The target was the putative gamma-glutamylcyclotransferase CG2811 of Drosophila melanogaster, with the sequence: MAEKLRMAARVFVYGTLKRGEPNHHWLTKKENGQARFLGRGKTETKFPLVVGTRYNIPFLLARPGEGNHIEGEVYEVDETMLSKLDILEDYPDYYDREQQTILMEQNETIQCWLYLIRNFPDKMLAKELLISYHNTPERPYNEKSVRTVSARDDLSY

The starting design was a 69-residue minibinder: MARPLSADDYTFEELAEELEELLAFMGFPSKRAKRLRRESEEHERNGSLTPEEEKALMQEIFDFYFGRI

Folding the sequences together gives this model.
């Protein structure tokens, strides 16, 4: 009961913080506050989700109506966790956030904070537009073996 | 598949290079990104940071680059 009264927000995660993805531990670290998994869902509004750089970093682009309904997970978080996520995403200078409708698997809708980038190079829109982000062997997240040339010398991305 | 690397799997020089790559790719700096670049450049030039400060800066750069929600 007291723990529930301290939950401040719902957050939709679609990238590296999802269960089974590389940074999920951000949501489980006690020093970051409290996060409770509510379920899987997808955005009611379409957005472009792309991966960029040689490390396949996910980016959600603020172009509503373009791309796909994005699959992800909803967490209920306390004020501490929301503050840590704002720091992680460098909100509001790098990523922004806005309330968006999430369609849960059980056909209910809820309002969640959605982190997205509003200022990005237009060439990102030419990349594959994803429905769901996953760290895969074909597109590995943060795998040092893909660093075969200096990052400053690689012009292919 | 190989497990994802942590900040400790990188040298400082590697993380400084990755920061520059990200900034070149994105074409914009935030206030935090500008500070991270400046502190990295200063440390590369003259060793301005203690080992503890270097580790903290490395962790900040890593989280900035790789910590996508």
């Amino acid at each position: 009961m007291a723990e529930k009264l301290r939950m401040a927000a719902r957050v939709f995660v679609y990238g590296t913080l999802k269960r089974g993805e590389p940074n999920h531990h951000w949501l489980t670290k006690k020093e970051n506050g409290q996060a409770r998994f509510l379920g899987r869902g997808k955005t009611e509004t379409k957005f472009p989700l792309v991966v960029g750089t040689r490390y396949n970093i996910p980016f959600l682009l603020a172009r509503p109506g373009e791309g796909n309904h994005i699959e992800g997970e909803v967490y209920e978080v306390d004020e501490t966790m929301l503050s840590k996520l704002d720091i992680l995403e460098d909100y509001p200078d790098y990523y922004d956030r806005e309330q968006q409708t999430i369609l849960m698997e059980q056909n209910e809708t809820i309002q969640c904070w959605l982190y997205l980038i509003r200022n990005f190079p237009d060439k990102m829109l030419a990349k594959e537009l994803l429905i769901s982000y996953h760290n895969t062997p074909e597109r590995p997240y943060n795998e040092k073996s893909v660093r075969t040339v200096s990052a400053r010398d690689d012009l292919s991305y | 598949m190989a497990r994802p690397l942590s900040a400790d799997d990188y040298t400082f020089e590697e993380l400084a290079e990755e920061l520059e790559e990200l900034l070149a790719f994105m074409g914009f700096p935030s206030k935090r990104a500008k500070r991270l670049r400046r502190e990295s450049e200063e440390h590369e030039r003259n060793g301005s940071l203690t080992p503890e400060e270097e580790k903290a800066l490395m962790q900040e750069i890593f989280d900035f680059y790789f910590g996508r929600i």

The binder's C-terminal R68 and I69 lay against target residues V13 to L17, E89 and Y115. Its first and third helices covered a largely hydrophobic target surface including Y55, I57, F59 and Y94, while its second helix met the target's acidic D90. All structures, and every judgement of whether a change raised, lowered or preserved binding, were computed rather than measured. Mutations were made in the best binder so far, termed the template.

For F64→I + G67→V, predicted binding to the target was steady, and the template was retained. Valine in the C-terminal loop packed against target N23, W26 and L88, whereas isoleucine in helix 3 lost the phenylalanine's contact with target Y94. A gain and a loss may have cancelled.

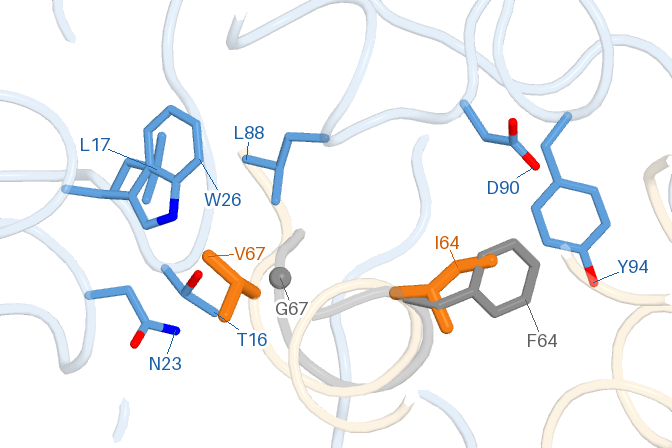
G67→V + F64→I near target N23, W26, L88, D90 and Y94, with old side chains gray, new ones orange and target residues blue. Here and below, any dashes link polar atoms that lie close in one sampled model; a bond that most other predictions lack is treated as absent in the text.

Introduced into this binder, A2→R + F64→I + I69→N was a major predicted setback. R2 gained a salt bridge to target E143, but I64 again lost target Y94, and N69, although still hydrogen-bonded through its backbone, no longer packed against target E89 and Y115. A polar amide may have suited this partly hydrophobic site poorly, but its effect was not isolated.

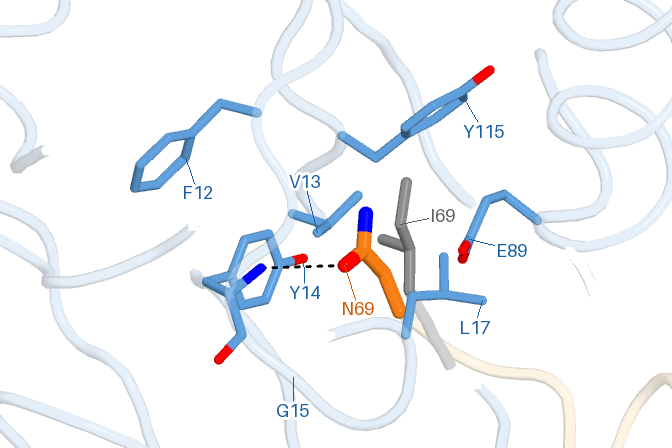
I69→N among target V13, Y14, L17, E89 and Y115.

The E14→D + M26→F + F64→K + I69→Y variant was predicted to bind far worse. In the template, E14 paired with target K144, and the other mutated residues supplied hydrophobic packing. The variant could not be placed reliably, so crowding by the larger residues at 26 and 69 remained a conjecture.

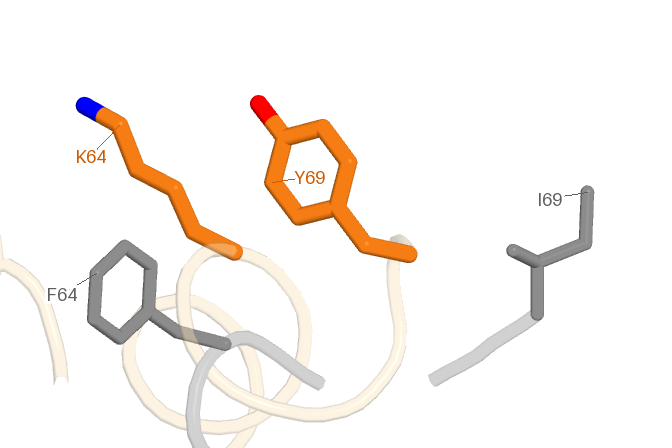
I69→Y + F64→K, with the old binder laid onto the new pose.

In the presence of Y10→F + R32→M + R37→Q + F64→S, modelled binding appeared diminished. Methionine could not keep R32's salt bridge to target D90 or its hydrogen bond to the target I87 backbone, and serine gave up packing against target D90 and Y94. Either loss could have mattered. F10 exchanged a hydrogen bond to target N142 for contact with target Y55 and K144, while position 37 lay outside the interface.

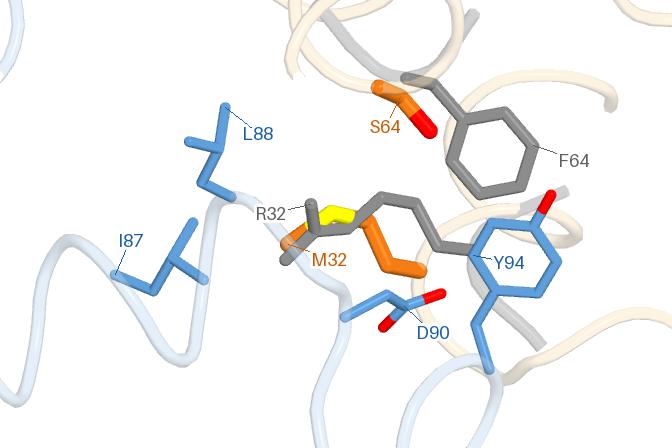
R32→M + F64→S beside target I87, L88, D90 and Y94.

The complex with the E18→L + K31→P + G67→A variant was predicted to be tighter, and this variant became the template. In helix 1, L18 traded polar bonds to target Y55 and R147 for packing against target R54 and Y55. P31 in helix 2 rested on target D93, and the A67 methyl group reached target L88. Added nonpolar contact plausibly helped, although no single mutation could be credited.

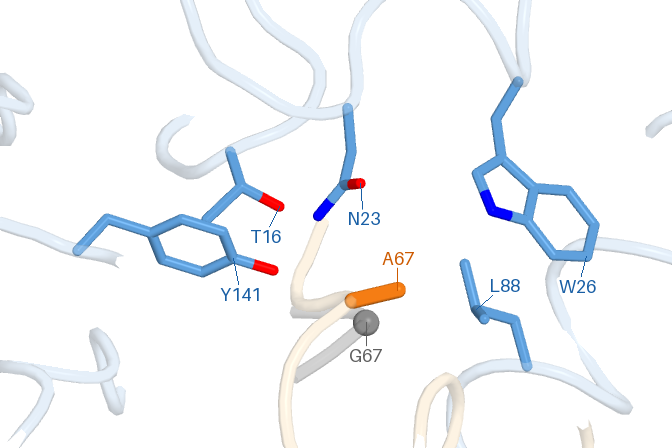
G67→A near target N23, W26 and L88.

When L18→D + L23→I + F64→A + A67→G was introduced, computed binding was essentially unchanged, and the mutations were not kept. Packing at 64 and 67 was lost, and I23 only grazed target Y94. New salt bridges from D18 to target R54 and R147 may have compensated.

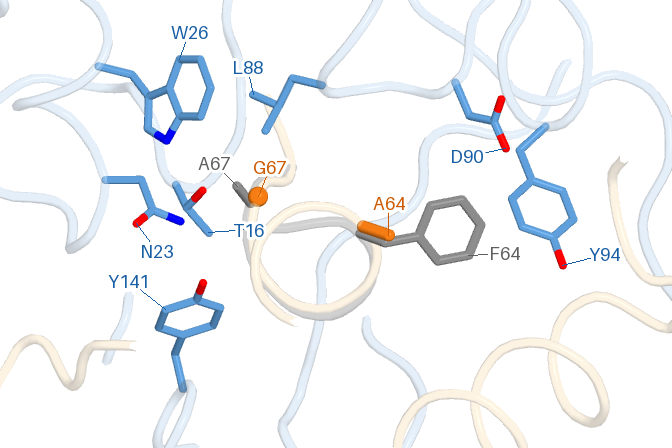
A67→G + F64→A near target L88, D90 and Y94.

For M26→S + F28→H, expected binding held level, and the template stood. M26 had packed against target F59, I117 and M124, and F28 against target N119 to P121. Their replacements hydrogen-bonded to target Y94 and the D93 backbone, respectively, perhaps offsetting the lost hydrophobic contact.

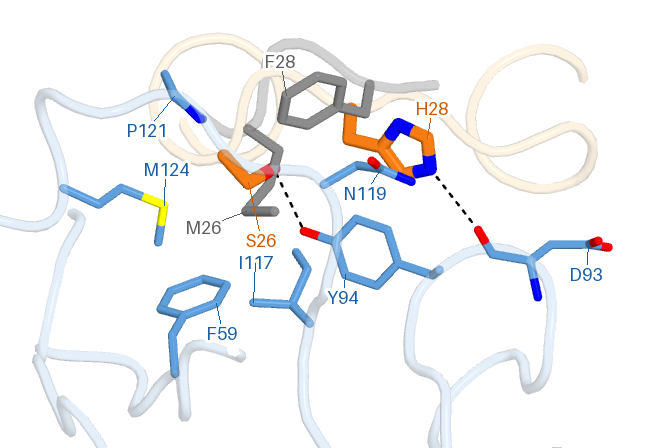
M26→S + F28→H among target F59, D93, Y94, N119 and M124.

Introducing L5→Q + E21→W + S30→I + I69→H was a severe setback for predicted binding. It removed the side chains that formed a salt bridge to target R54 (E21) and a hydrogen bond to target D90 (S30), and made the hydrophobic positions 5 and 69 polar. No dependable model of the complex emerged to distinguish these causes.

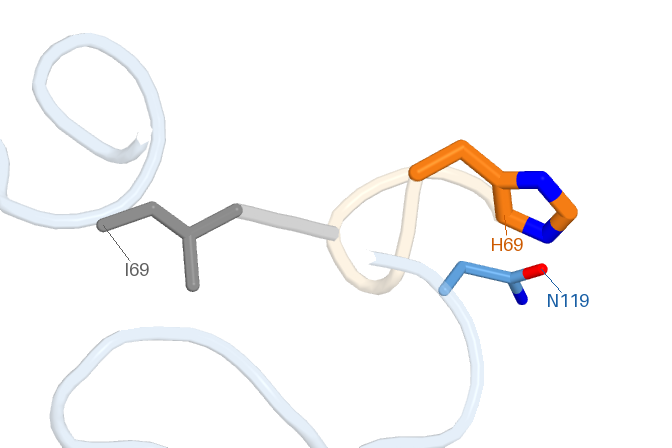
I69→H and target N119, with the old binder laid onto the new pose.

The P29→I variant probably bound about equally, by prediction, and was set aside. This loop proline had only brushed target Y94, and isoleucine found no lasting contact.

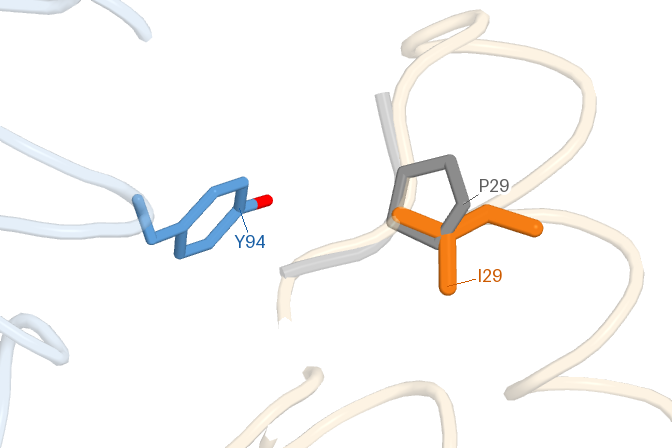
P29→I beside target Y94.

With A33→Y present, computed binding appeared reduced. Neither residue at this helix 2 position touched the target consistently, so direct contacts did not explain the result. Binder L18 lost its packing against target R54 and Y55, possibly reflecting an indirect shift.

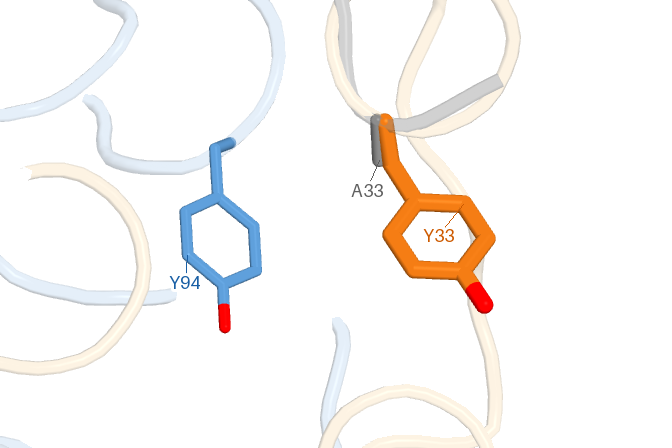
A33→Y beside target Y94.

The R3→T complex was modelled to be about as tight as that of the template, which was kept. Arginine in this N-terminal loop had no stable partner, and threonine scarcely reached target N142.

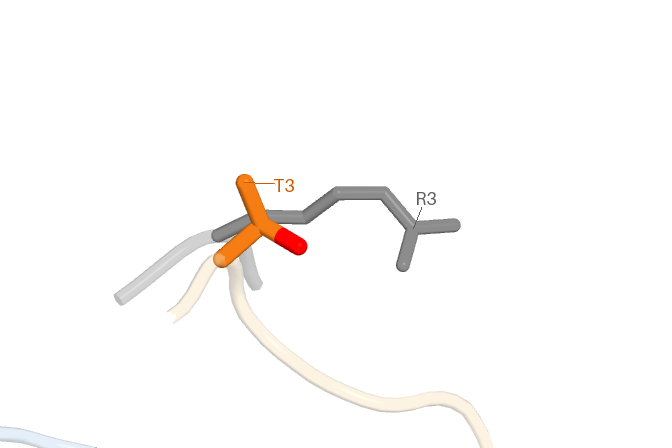
R3→T in the binder.

When A2→Y + L5→N was introduced, predicted binding was left much the same. Y2 gained packing and hydrogen bonds with target N135 and T136, and N5 bonded to target N142. These extra N-terminal contacts brought no evident benefit, and the mutations were not adopted.

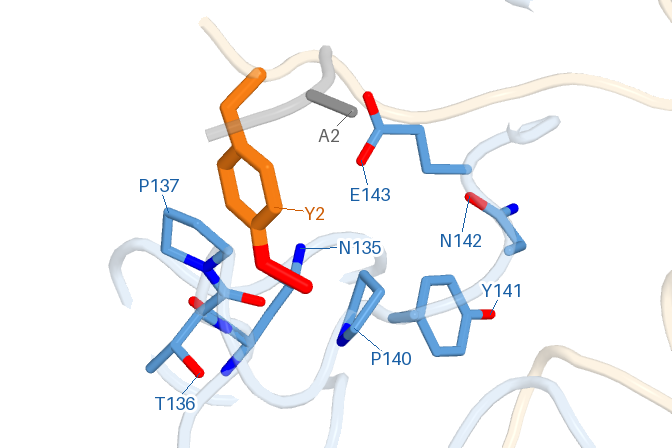
A2→Y near target N135, T136 and N142.

For A67→V, predicted binding was slightly higher, and the mutation was carried forward. Alanine had packed only against target L88, whereas valine also reached target N23 and W26. The branched side chain presumably filled this space more completely.

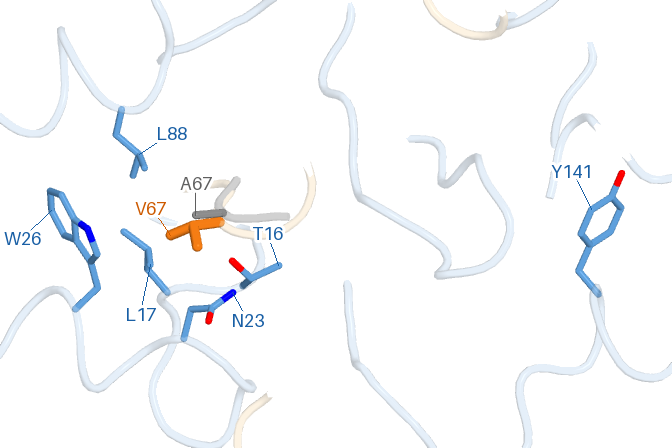
A67→V among target N23, W26 and L88.

Introduced alone, F64→I was a setback for modelled binding. The aromatic ring had lain against target D90 and Y94, but the shorter isoleucine hardly reached D90, and binder R32 lost its salt bridge to that residue. This supported the idea that F64→I and G67→V had earlier offset one another.

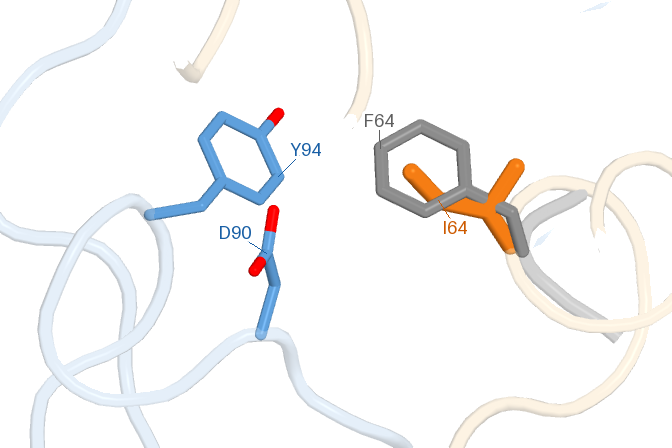
F64→I beside target D90 and Y94.

The M1→Q + F25→L + F28→H + A33→M variant was expected to bind better and became the template. L25 kept target G52 and F59 within a smaller footprint, H28 hydrogen-bonded to target N119, and Q1 made no lasting contact. The flexible M33 packed against target Y94, as neither alanine nor tyrosine had done. The individual contributions were not separated.

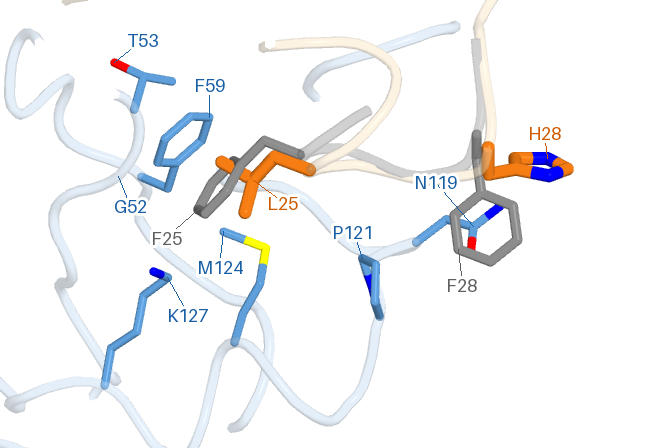
F25→L + F28→H near target G52, F59, N119 and M124.

In the presence of Y10→F + F64→I, predicted binding appeared slightly enhanced, and both mutations were kept. Lacking the hydroxyl, F10 lost a hydrogen bond to target Y55 but packed against both that residue and target K144. Here I64 did pack against target D90 and Y94. The altered surroundings, including binder M33, may have accommodated it, or F10 may have outweighed its cost.

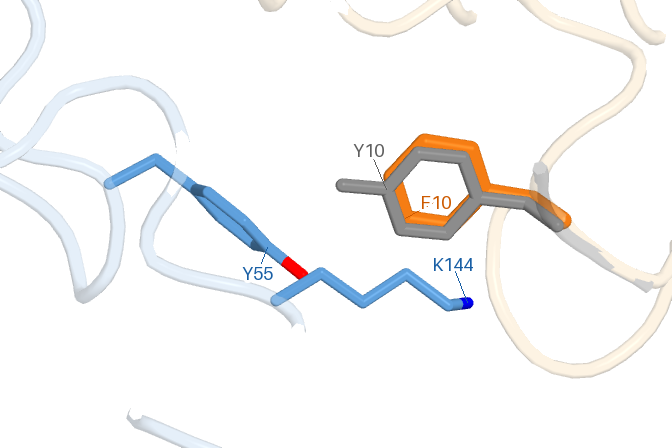
Y10→F beside target Y55 and K144.

The F10→Y + P31→K + I69→V complex was computed to be about as tight as that of the template, which was retained. Y10 shifted to target R147, and K31 bonded to target D93 through its backbone. V69 lost packing against target Y14, L17 and L85 but kept V13, E89 and Y115, suggesting that a smaller aliphatic residue could serve.

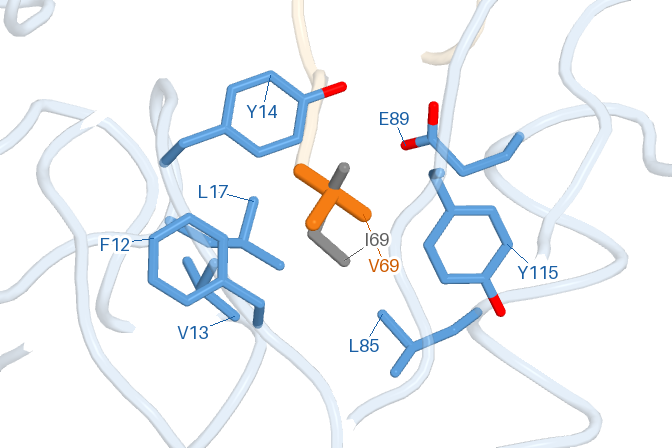
I69→V among target V13, L17, L85, E89 and Y115.

The best design overall, predicted to bind far better than the starting one, carried M1→Q + Y10→F + E18→L + F25→L + F28→H + K31→P + A33→M + F64→I + G67→V: QARPLSADDFTFEELAELLEELLALMGHPSPRMKRLRRESEEHERNGSLTPEEEKALMQEIFDIYFVRI

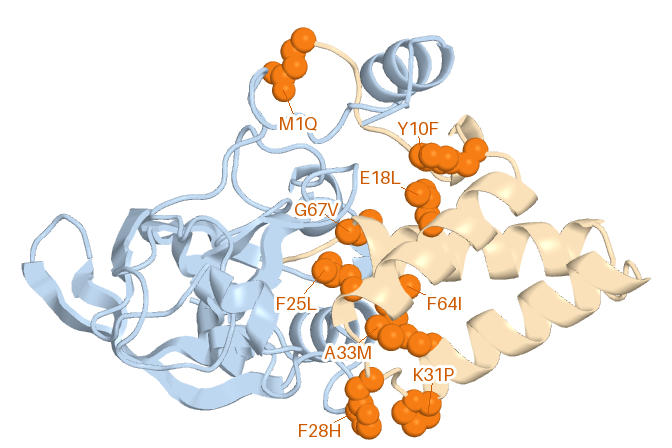
The final complex, with the target pale blue, the binder pale orange and side chains differing from the start as orange spheres.

Taken together, the predictions favored a binder anchored by its C-terminus: valine at 67 against target N23, W26 and L88, R68 paired with target E89, and a branched aliphatic residue at 69 against target V13 and Y115. Binder Y65 and F66 covered target Y55, although they, like R68, were never varied. Around this anchor, the favored combinations placed F10 and L18 against target Y55, L25 against target F59, H28 against target N119, P31 against target D93 and M33 against target Y94. They also retained the salt bridges from binder E21 to target R54 and from binder R32 to target D90. At 64, phenylalanine was preferred in the only direct comparison, and isoleucine was adopted only where it preserved packing against target Y94.

The predictions disfavored tyrosine at 33 and, always alongside other mutations, a polar or aromatic residue at 69 or the joint loss of R32 and F64. Mutations confined to the first few residues or to position 29 made little computed difference.